# Designing an Antibody Against a Bacterial Response Regulator

One aspartate gives this site its character. It sits in a strand at the edge of a largely hydrophobic patch, so a binder has to answer a negative charge and greasy neighbors at once. The target is a response regulatory domain-containing protein from Oxalobacteraceae, and the binder is an antibody Fv, with a heavy chain (VH) and a light chain (VL).

Every structure and outcome here is computed: each verdict condenses a prediction model's view of the interface, not a laboratory measurement.

Target sequence: MPTILIAEDNLDAMESLTEVLRTEGYAVLAAQDGQVAIEIAKVFKPDVVLTDIDMPNLDGLSLCFQIKANADLANIPVVLLSGRLPIYQPEGVFDVIQKPMLIEEVLSSVRAAVRHSKTSRMESEICTS

Starting binder, VH and VL: VH: QVQLQQSDAELVKPGASVKISCKASGYDFARDPMHWAKQKPEQGLEWIGYIKLNVDRIKYNEKFKGKATLTADKSSSTAYMQLNSLTSEDSAVYFCKRDDLTHWGQGTTLTVSS VL: DIQMTQSPASLSVSVGETVTITCRASENIDDSLAWYQQKQGKSPQLLVYAADKLADGVPSRFSGSGSGTQYSLKINSLQSEDFGSYYCQHYYNYRITFGGGTRLEIK

Predicted complex (target, then binder):
């Protein structure tokens, strides 16, 4: 059962995202800021991180950077939720979804991210020396 | 380094279709959106749409729905734009561009000659 | 869609002069504005982003300014290599649009 870590400081948004993802058959881990999110990621090694950009203590871009800088976590795809969608996607980010979000856009992105996570883990295991 | 290499200029008759290619290198092709833009002589640039292959997302400018079709091939890192039912109004230079502010293809000139 | 109105459409000036090109957005774009230079037969090249930040390698005689819906590109002490076309572009959302362009001709 794929595990999605949601990093979101808005409790209503967190509850809504959790409900949607659990209904689709995902396990959900929740963090209310980026610092909690990175600690959860280190321990549980989720298949995908879905994070808001604007969060206290450690924002979503900084969270993405820390995940990619950690060799044990670097293969985990990070999906950003943004109140403003830039025309360019930040380096290392799997996808950026503009708010207000369409539920189908979130599900499509998470589905693709889960597929990517499984493929990357298989390739890493094959290429290890 | 990032490179976007477009297919050669095309000279076609009205009513035909054409497929313009954009081969990318130097970055994660499937992850980054690829945009397309049209530039008519002596006129500005018009955004056509983008394709983001890793999430199967395609967005179009309404003006180009039905005119343009965006596709991509991950294994060759090549994006494609097909233009249908060509008229003289489709004569332009077409650019692909990476989803950033700096990387553009060299442009493909399309001439539709009656 | 956000409309970008650029002026002037063309300008004929001498080397050493100062030029200002303006771009107006139909709604607030929160400084998500880029300026490009395009030489004939070439692709656009980034000059300014975020309304007022120079791209790497761009001479300091170029500067951007503005906020909200009103933006400007200024070229101080025009050089002969500065001729060509100039475009503004918003990137406030994925439905990017461009200004109509300014053709800068050197006398």
């Amino acid at each position: 059962m794929p595990t999605i870590l949601i990093a979101e400081d808005n409790l209503d948004a967190m509850e809504s995202l959790t409900e949607v993802l659990r209904t689709e058959g995902y396990a959900v881990l929740a963090a209310q800021d980026g610092q909690v999110a990175i600690e959860i990621a280190k321990v549980f090694k989720p298949d995908v991180v879905l994070t808001d950009i604007d969060m206290p203590n450690l924002d979503g871009l900084s969270l993405c950077f820390q995940i990619k800088a950690n060799a044990d976590l670097a293969n985990i795809p990070v999906v950003l939720l943004s109140g403003r969608l830039p025309i360019y996607q930040p380096e290392g980010v799997f996808d950026v979804i503009q708010k207000p979000m369409l539920i189908e856009e979130v599900l499509s992105s998470v589905r693709a991210a889960v597929r990517h996570s499984k493929t990357s883990r298989m390739e890493s295991e094959i290429c290890t020396s | 380094q990032v490179q976007l290499q477009q297919s050669d200029a095309e000279l076609v008759k009205p009513g035909a279709s054409v497929k313009i290619s954009c081969k990318a290198s130097g970055y994660d092709f499937a992850r980054d959106p690829m945009h397309w833009a049209k530039q008519k002589p002596e006129q500005g640039l018009e955004w056509i749409g983008y394709i983001k292959l890793n999430v199967d997302r395609i967005k179009y400018n309404e003006k180009f729905k039905g005119k343009a079709t965006l596709t991509a091939d991950k294994s060759s890192s090549t994006a494609y734009m097909q233009l249908n039912s060509l008229t003289s109004e489709d004569s332009a230079v077409y650019f692909c561009k990476r989803d950033d502010l700096t990387h553009w293809g060299q442009g493909t000139t399309l001439t539709v000659s009656s | 869609d956000i409309q970008m109105t650029q002026s002037p459409a063309s300008l004929s000036v001498s080397v050493g002069e100062t030029v200002t090109i303006t771009c107006r957005a139909s709604e607030n774009i929160d400084d998500s504005l880029a300026w490009y230079q395009q030489k004939q037969g070439k692709s656009p090249q980034l000059l300014v982003y975020a309304a007022d930040k120079l791209a790497d390698g761009v001479p300091s005689r170029f500067s951007g300014s503005g906020s909200g819906t009103q933006y400007s590109l200024k070229i101080n002490s025009l050089q002969s290599e500065d001729f060509g076309s100039y475009y503004c572009q918003h990137y406030y959302n994925y439905r990017i649009t461009f200004g109509g362009g300014t053709r800068l001709e050197i006398k």

Numbering runs sequentially along each chain. The aspartate is target Asp95. In the starting model, VH Lys52 and Arg57 both form salt bridges with it, while VH Val55 lies against target Phe94 and Ala112. The VL covers the target loop from Arg84 to Ile87. Each round below changes the running best.

## Round 1: VH D56Q and VL Y92V

According to the structural model, D56Q with Y92V leaves binding to the target unaffected, so the running best stays as it is. VH Asp56, in CDR-H2, only grazes target Arg115, and Gln56 finds no lasting partner. VL Tyr92, in CDR-L3, lies against Arg84; the smaller Val92 makes only slight contact there and with Leu85 and Pro86. VH Asn54 and Val55 also lose contacts to Phe94. The interface looks thinner, yet the prediction holds, and the contacts don't explain why.

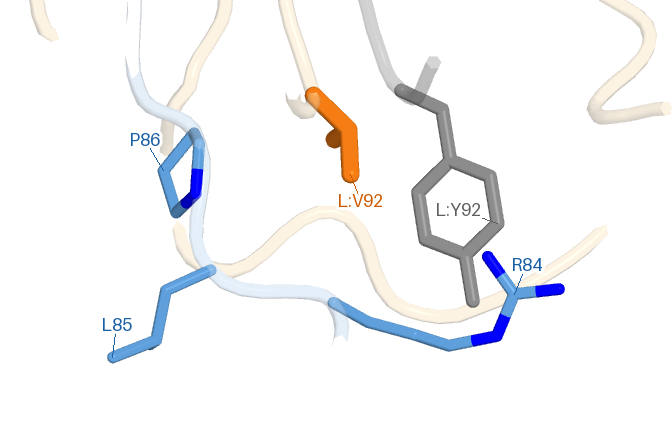
VL Y92V beside target Arg84, Leu85 and Pro86, with the old side chain in gray, the new one in orange and the target's residues in blue. These views use one predicted model apiece and draw its polar contacts as dashes; the description keeps to bonds found in a majority of the models.

## Round 2: VL Y91W and VL Y92L

This round looks at Y91W with Y92L, neighbors in CDR-L3. Predicted call: enhances binding. Both swaps join the running best. VL Tyr91 rests on target Ile87, and Trp91 covers Ile87 and Tyr88. Leu92 trades Arg84 for Leu85 and Gln98. Nearby, VL Asn93 reaches Gln98, and VL Tyr94 gives up Leu85 for hydrogen bonds to Gln89 and Asp95. VH Leu101 loses Ile87. A likely reason for the gain is the larger hydrophobic surface the pair offers this loop, though the two swaps can't be separated.

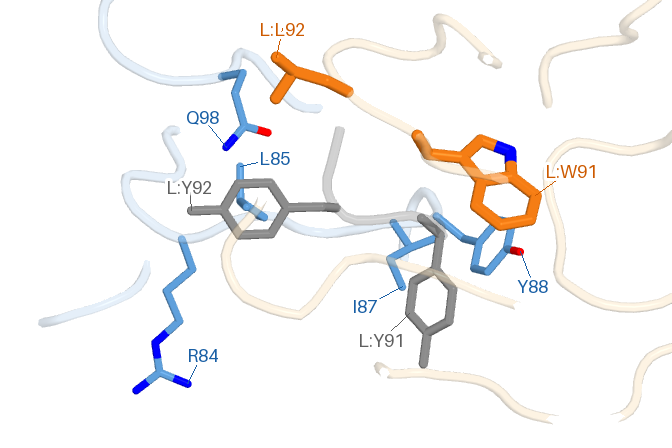
VL Y91W and Y92L with target Arg84, Leu85, Ile87, Tyr88 and Gln98.

## Round 3: VH D56Y and VL D30M

In simulations of the complex with the target, the D56Y and D30M variant binds far less favorably than the running best, and neither swap is kept. VH Asp56 sits lightly near target Arg115; VL Asp30, in CDR-L1, lies against Leu85. With both changed, the model settles on no reliable arrangement, so the new contacts can't be read. Losing the acid at VH 56 is probably not the whole story, since the uncharged Gln56 passes without harm in Round 1.

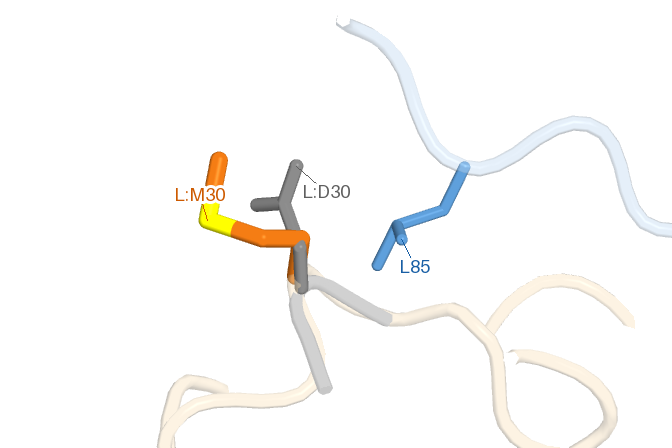
VL D30M near target Leu85, with the variant laid onto the earlier design's pose.

## Round 4: VH K52F and VH D100M

For K52F with D100M, predicted binding to the target is much lower, and the running best stands. VH Lys52, in CDR-H2, pairs with target Asp95 through a salt bridge and hydrogen-bonds to Gln89 and the backbone of Phe94. VH Asp100, in CDR-H3, makes a backbone hydrogen bond to Tyr88. The variant has no dependable pose. Phenylalanine can't replace lysine's positive charge opposite Asp95, which may explain part of the drop, but D100M could contribute too.

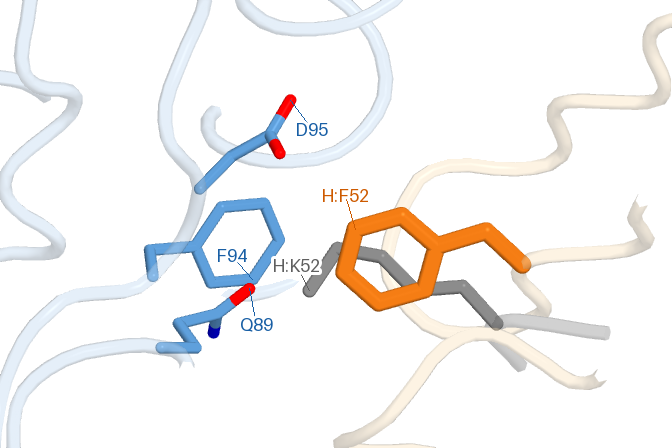
VH K52F with target Gln89, Phe94 and Asp95.

## Round 5: VH R57Y, VL D30T and VL W91Y

On the matter of R57Y, D30T and W91Y together, predicted binding suffers badly, and none is carried forward. VH Arg57, in CDR-H2, holds a salt bridge to target Asp95. VL Asp30 touches Leu85, and VL Trp91 spans Ile87 and Tyr88; W91Y restores the starting residue. The model can't place the variant with confidence. Tyrosine lacks the charge for Arg57's salt bridge, a plausible cause that this three-way change can't isolate.

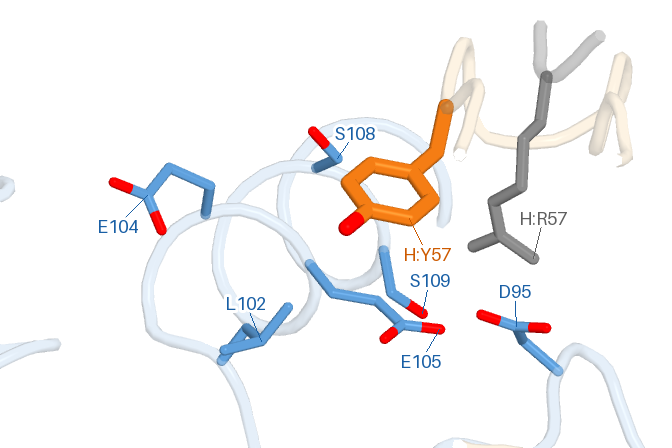
VH R57Y with target Asp95, Leu102, Glu104, Glu105, Ser108 and Ser109.

## Round 6: VH V55R, VH R57T and VH D99H

According to the structural model, V55R, R57T and D99H together sharply decrease binding to the target, so the running best is unchanged. VH Val55 lies against target Phe94, Asp95 and Ala112, Arg57 pairs with Asp95, and Asp99, in CDR-H3, hydrogen-bonds to the backbone of Gln89. No trustworthy pose emerges to show what replaces them. One likely problem is that threonine, like tyrosine before it, can't supply Arg57's positive charge.

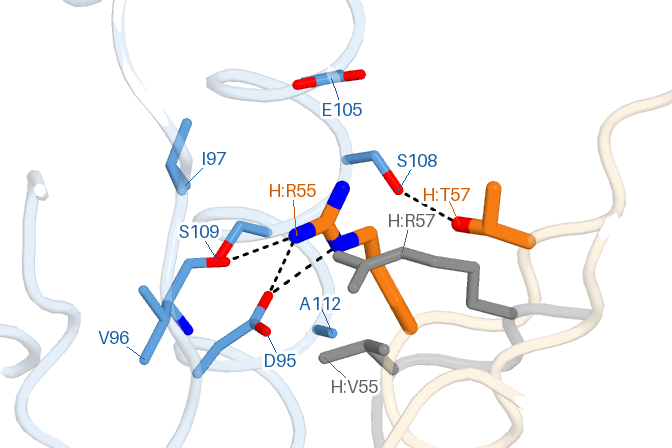
VH V55R and R57T with target Asp95, Val96, Ile97, Glu105, Ser108, Ser109 and Ala112.

## Round 7: VH D100S

This round looks at D100S alone. Predicted call: enhances binding. The swap enters the running best. In CDR-H3, VH Asp100 makes a backbone hydrogen bond to target Tyr88, whereas Ser100 touches that tyrosine only lightly. Elsewhere, VH Arg31 gains a salt bridge with target Glu91. That charge pairing may help offset the lost hydrogen bond, but the contacts don't show how a change at position 100 brings it about.

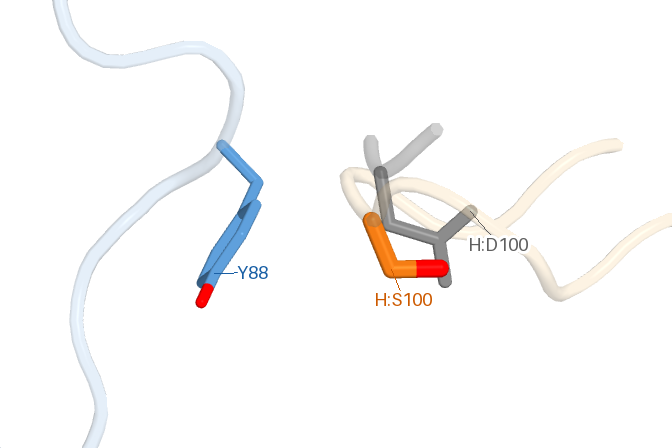
VH D100S beside target Tyr88.

## Round 8: VH P33V, VH K52G and VH L101F

In simulations of the complex with the target, the P33V, K52G and L101F variant binds far less favorably than the running best, and all three swaps are dropped. VH Pro33, in CDR-H1, brushes target Gln89. Lys52 bonds to Gln89 and the Phe94 backbone while lying against Asp95, and Leu101, in CDR-H3, covers Ile87 and Tyr88. The variant's pose is too uncertain to interpret. Glycine has no side chain to take over lysine's contacts, which may be one source of the loss.

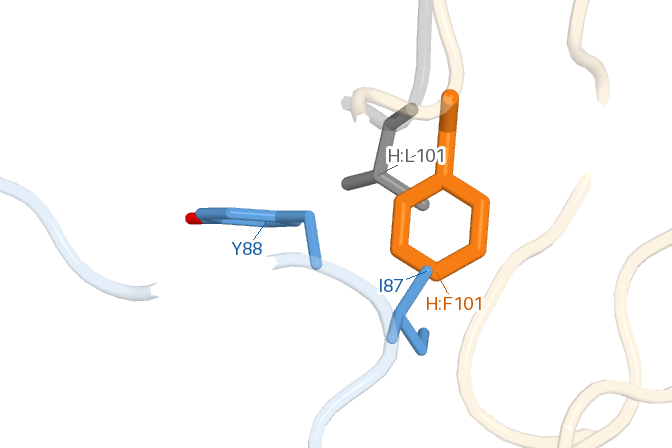
VH L101F with target Ile87 and Tyr88, with the variant laid onto the earlier design's pose.

## Round 9: VH N54V

For N54V, predicted binding to the target is lower, and Asn54 stays. In CDR-H2, the VH Asn54 side chain hydrogen-bonds to the backbone of target Phe94 and also rests against that residue. Val54 keeps only the second contact. VH Val55 gains contacts with Ser108 and Ser109 but leaves Asp95, while Arg31 loses its links to Gln89 and Glu91. Because this swap stands alone, the drop belongs to it. Valine's nonpolar side chain can't make the hydrogen bond, a likely reason.

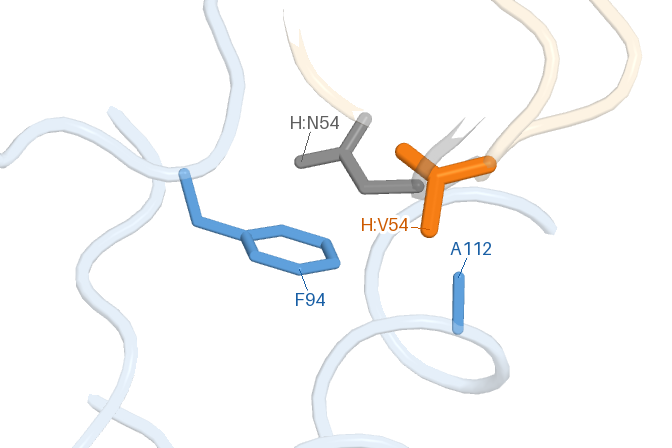
VH N54V with target Phe94 and Ala112.

## Round 10: VH P33T, VH D56N and VL Y94N

On the matter of P33T, D56N and Y94N together, predicted binding suffers badly, and the running best remains. VH Pro33 touches target Gln89 only lightly, and Asp56 has no lasting contact. VL Tyr94, in CDR-L3, does much more: it hydrogen-bonds to Gln89, Asp95 and the Val96 backbone and lies against Gln89 and Val96. The new arrangement is unreliable. Asparagine is polar but lacks tyrosine's broad ring, so lost coverage at VL 94 is a reasonable suspect, not a proven one.

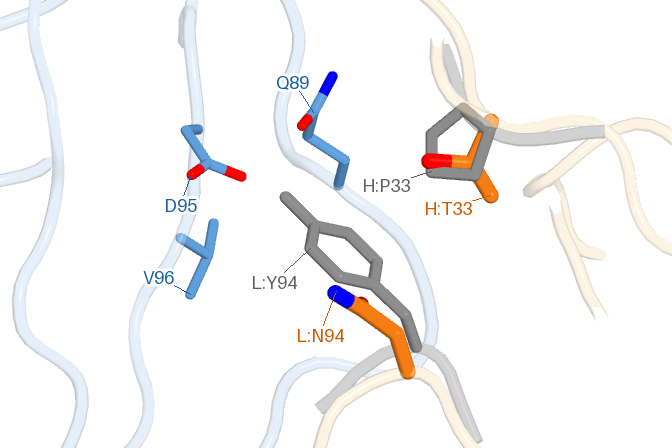
VL Y94N and VH P33T with target Gln89, Asp95 and Val96, with the variant laid onto the earlier design's pose.

## Round 11: VH V55L and VL N93F

According to the structural model, V55L with N93F sharply decreases binding to the target, and neither swap is retained. VH Leu55 still meets target Phe94, Asp95 and Ala112, just as Val55 does. In CDR-L3, VL Asn93 rests against Gln98; Phe93 keeps that contact and adds Ser82 and Val96. The contacts therefore don't explain the fall. Both new side chains are bulkier, and poor accommodation of that bulk is possible, but the model doesn't show which one matters.

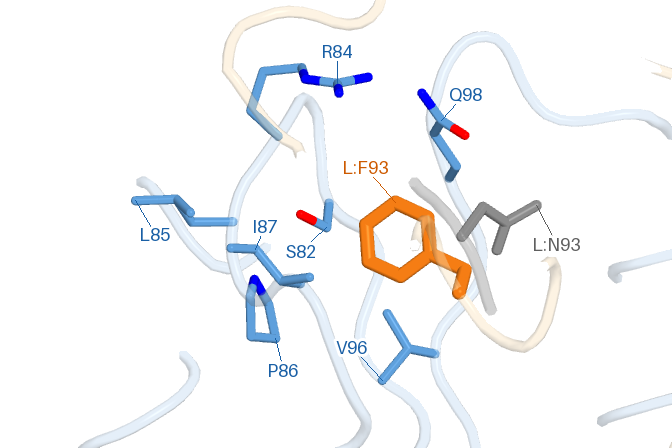
VL N93F with target Ser82, Arg84, Leu85, Pro86, Ile87, Val96 and Gln98.

## Round 12: VH R31T, VH D56N and VL Y94L

This round looks at R31T, D56N and Y94L together. Predicted call: reduces binding. The running best is untouched. VH Thr31 keeps the backbone hydrogen bond to target Gln89 and meets Phe94, but loses Arg31's salt bridge with Glu91. VH position 56 has no lasting contact either way. VL Leu94 holds none of Tyr94's contacts. Leucine's side chain can't form hydrogen bonds, which may account for some of the loss, although R31T is a confounder.

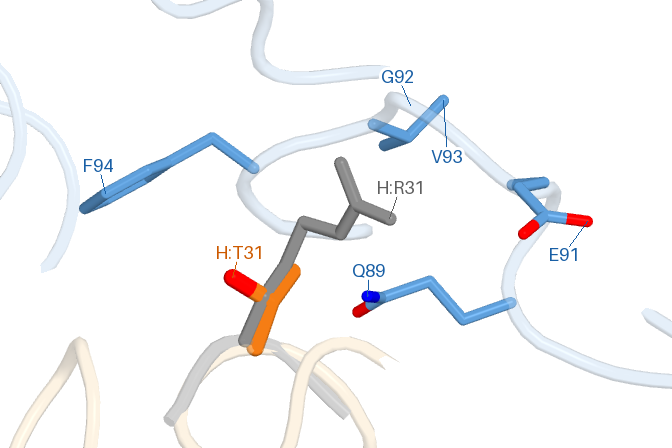
VH R31T with target Gln89, Glu91, Gly92, Val93 and Phe94.

## Round 13: VH R31H and VH K52S

In simulations of the complex with the target, the R31H and K52S variant binds far less favorably than the running best, so both original residues stay. VH Arg31 bonds to target Gln89 through its backbone and to Glu91 through a salt bridge. Lys52 contacts Gln89, Phe94 and Asp95. The model offers no firm pose for the replacement pair. Serine is short and uncharged, a poor substitute for lysine beside an acid, but the effect of R31H can't be separated out.

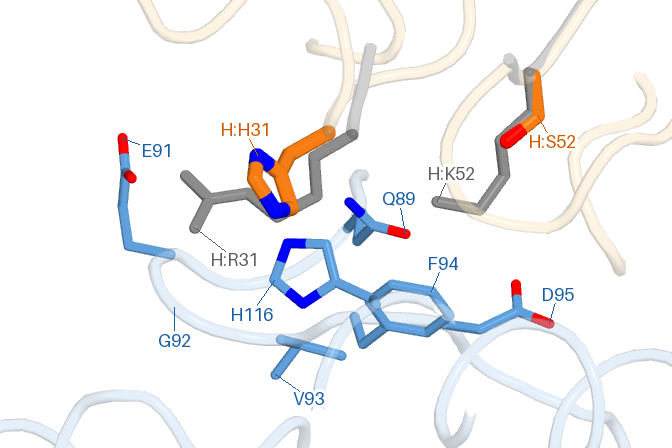
VH R31H and K52S with target Gln89, Glu91, Gly92, Val93, Phe94, Asp95 and His116.

## Round 14: VH D99G and VL L92Y

For D99G with L92Y, predicted binding to the target is much lower, and the running best holds. VH Asp99 lies against target Tyr88 and hydrogen-bonds to the Gln89 backbone; Gly99 keeps no steady contact. VL Leu92 rests on Leu85, while Tyr92 shifts to Gln98. VL Asn93 then loses Gln98, and Tyr94 loses its hydrogen bond to Asp95. Glycine's missing side chain probably leaves a gap in CDR-H3, though L92Y may share the blame.

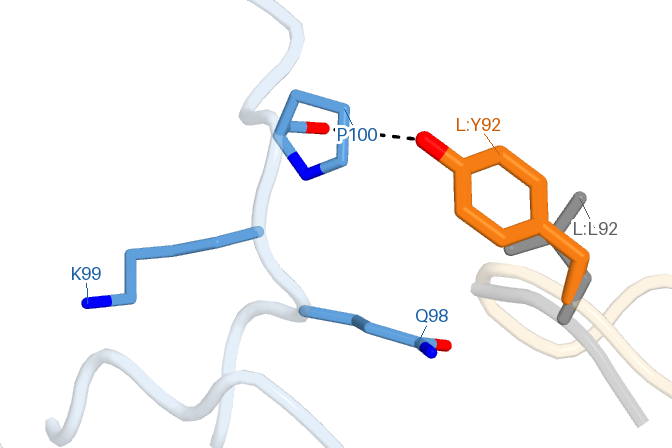
VL L92Y with target Gln98, Lys99 and Pro100, with the old binder laid onto the new pose.

## Round 15: VH D99F and VL S32D

On the matter of D99F with S32D, predicted binding improves, and both swaps join the running best. VH Phe99 keeps the contact with target Tyr88 but gives up Asp99's hydrogen bond to Gln89. In CDR-L1, VL Ser32 only skims Leu85, whereas Asp32 forms a salt bridge with Arg84. VH Arg57 gains a hydrogen bond to the Glu105 backbone, while Arg31 loses Gln89 and Glu91 and Lys52 loses Gln89. The new pairing of opposite charges at Arg84 is a plausible contributor, but D99F may matter as well.

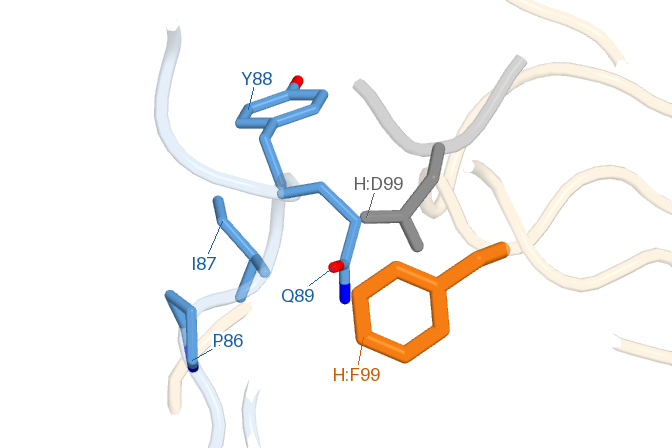
VH D99F with target Pro86, Ile87, Tyr88 and Gln89.

## Round 16: VH R31F, VH S100D and VH T102E

According to the structural model, R31F, S100D and T102E together increase binding to the target, and all three are carried forward. VH Arg31 now hydrogen-bonds to the backbones of target Pro90 and Val93; Phe31 rests on Phe94 instead. Asp100, a return to the starting residue, meets Tyr88 as Ser100 does, and position 102 touches Tyr88 lightly before and after. Some contacts disappear, including VL Tyr94's hydrogen bond to Gln89. Aromatic contact between Phe31 and Phe94 may help, but the trio can't be untangled.

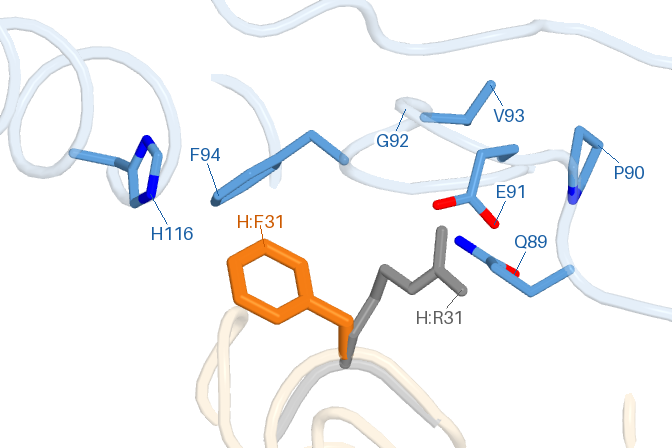
VH R31F with target Gln89, Pro90, Glu91, Gly92, Val93, Phe94 and His116.

## The final design

This last variant is the overall best, with predicted binding far better than the start's. It differs from the start by R31F, D99F and T102E in VH, and by S32D, Y91W and Y92L in VL.

Final binder, VH and VL: VH: QVQLQQSDAELVKPGASVKISCKASGYDFAFDPMHWAKQKPEQGLEWIGYIKLNVDRIKYNEKFKGKATLTADKSSSTAYMQLNSLTSEDSAVYFCKRFDLEHWGQGTTLTVSS VL: DIQMTQSPASLSVSVGETVTITCRASENIDDDLAWYQQKQGKSPQLLVYAADKLADGVPSRFSGSGSGTQYSLKINSLQSEDFGSYYCQHWLNYRITFGGGTRLEIK

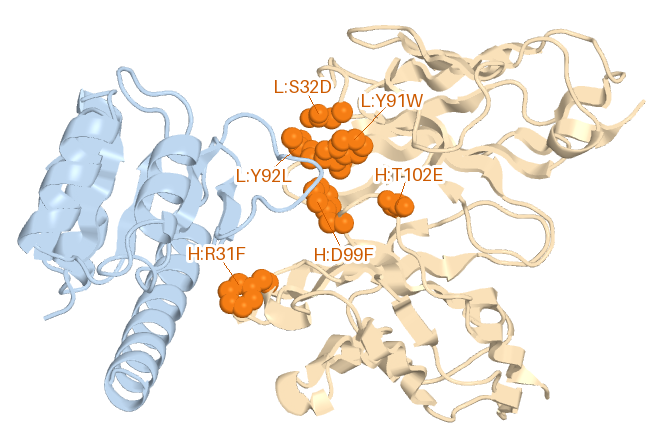
The whole final complex, with the target in pale blue, the binder in pale orange and the side chains that differ from the start as orange spheres.

## What this target wants from a binder

The predictions favor positive charge facing Asp95. VH Lys52 and Arg57 both pair with it in the final model, and Arg57 also engages Glu105 and Ser108. Every replacement tried at either position accompanies a large predicted loss, though always alongside other swaps. VH Asn54 has the clearest support: tested alone, its change to valine costs predicted binding along with a hydrogen bond to the Phe94 backbone.

Between these polar anchors, a compact hydrophobic residue suits VH 55; arginine and leucine both appear in failed combinations. At VH 31, phenylalanine appears in a winning set, while threonine and histidine appear in losing ones. VH 99 seems to accept phenylalanine, with glycine and histidine less promising. VH 100 remains open, since serine and aspartate each arrive in an improvement.

On the light chain, the predictions favor tryptophan at 91 over Ile87, leucine at 92, and an acid at 32 facing Arg84. Tyrosine at 94 combines a ring with hydrogen bonding, and neither asparagine nor leucine appears to replace it. Asn93 is best left small and polar, and Asp30 is best left alone, with doubt in both cases because their swaps never come singly. The broad caution is to avoid stripping charge from around Asp95 or adding bulk just because it creates more contact.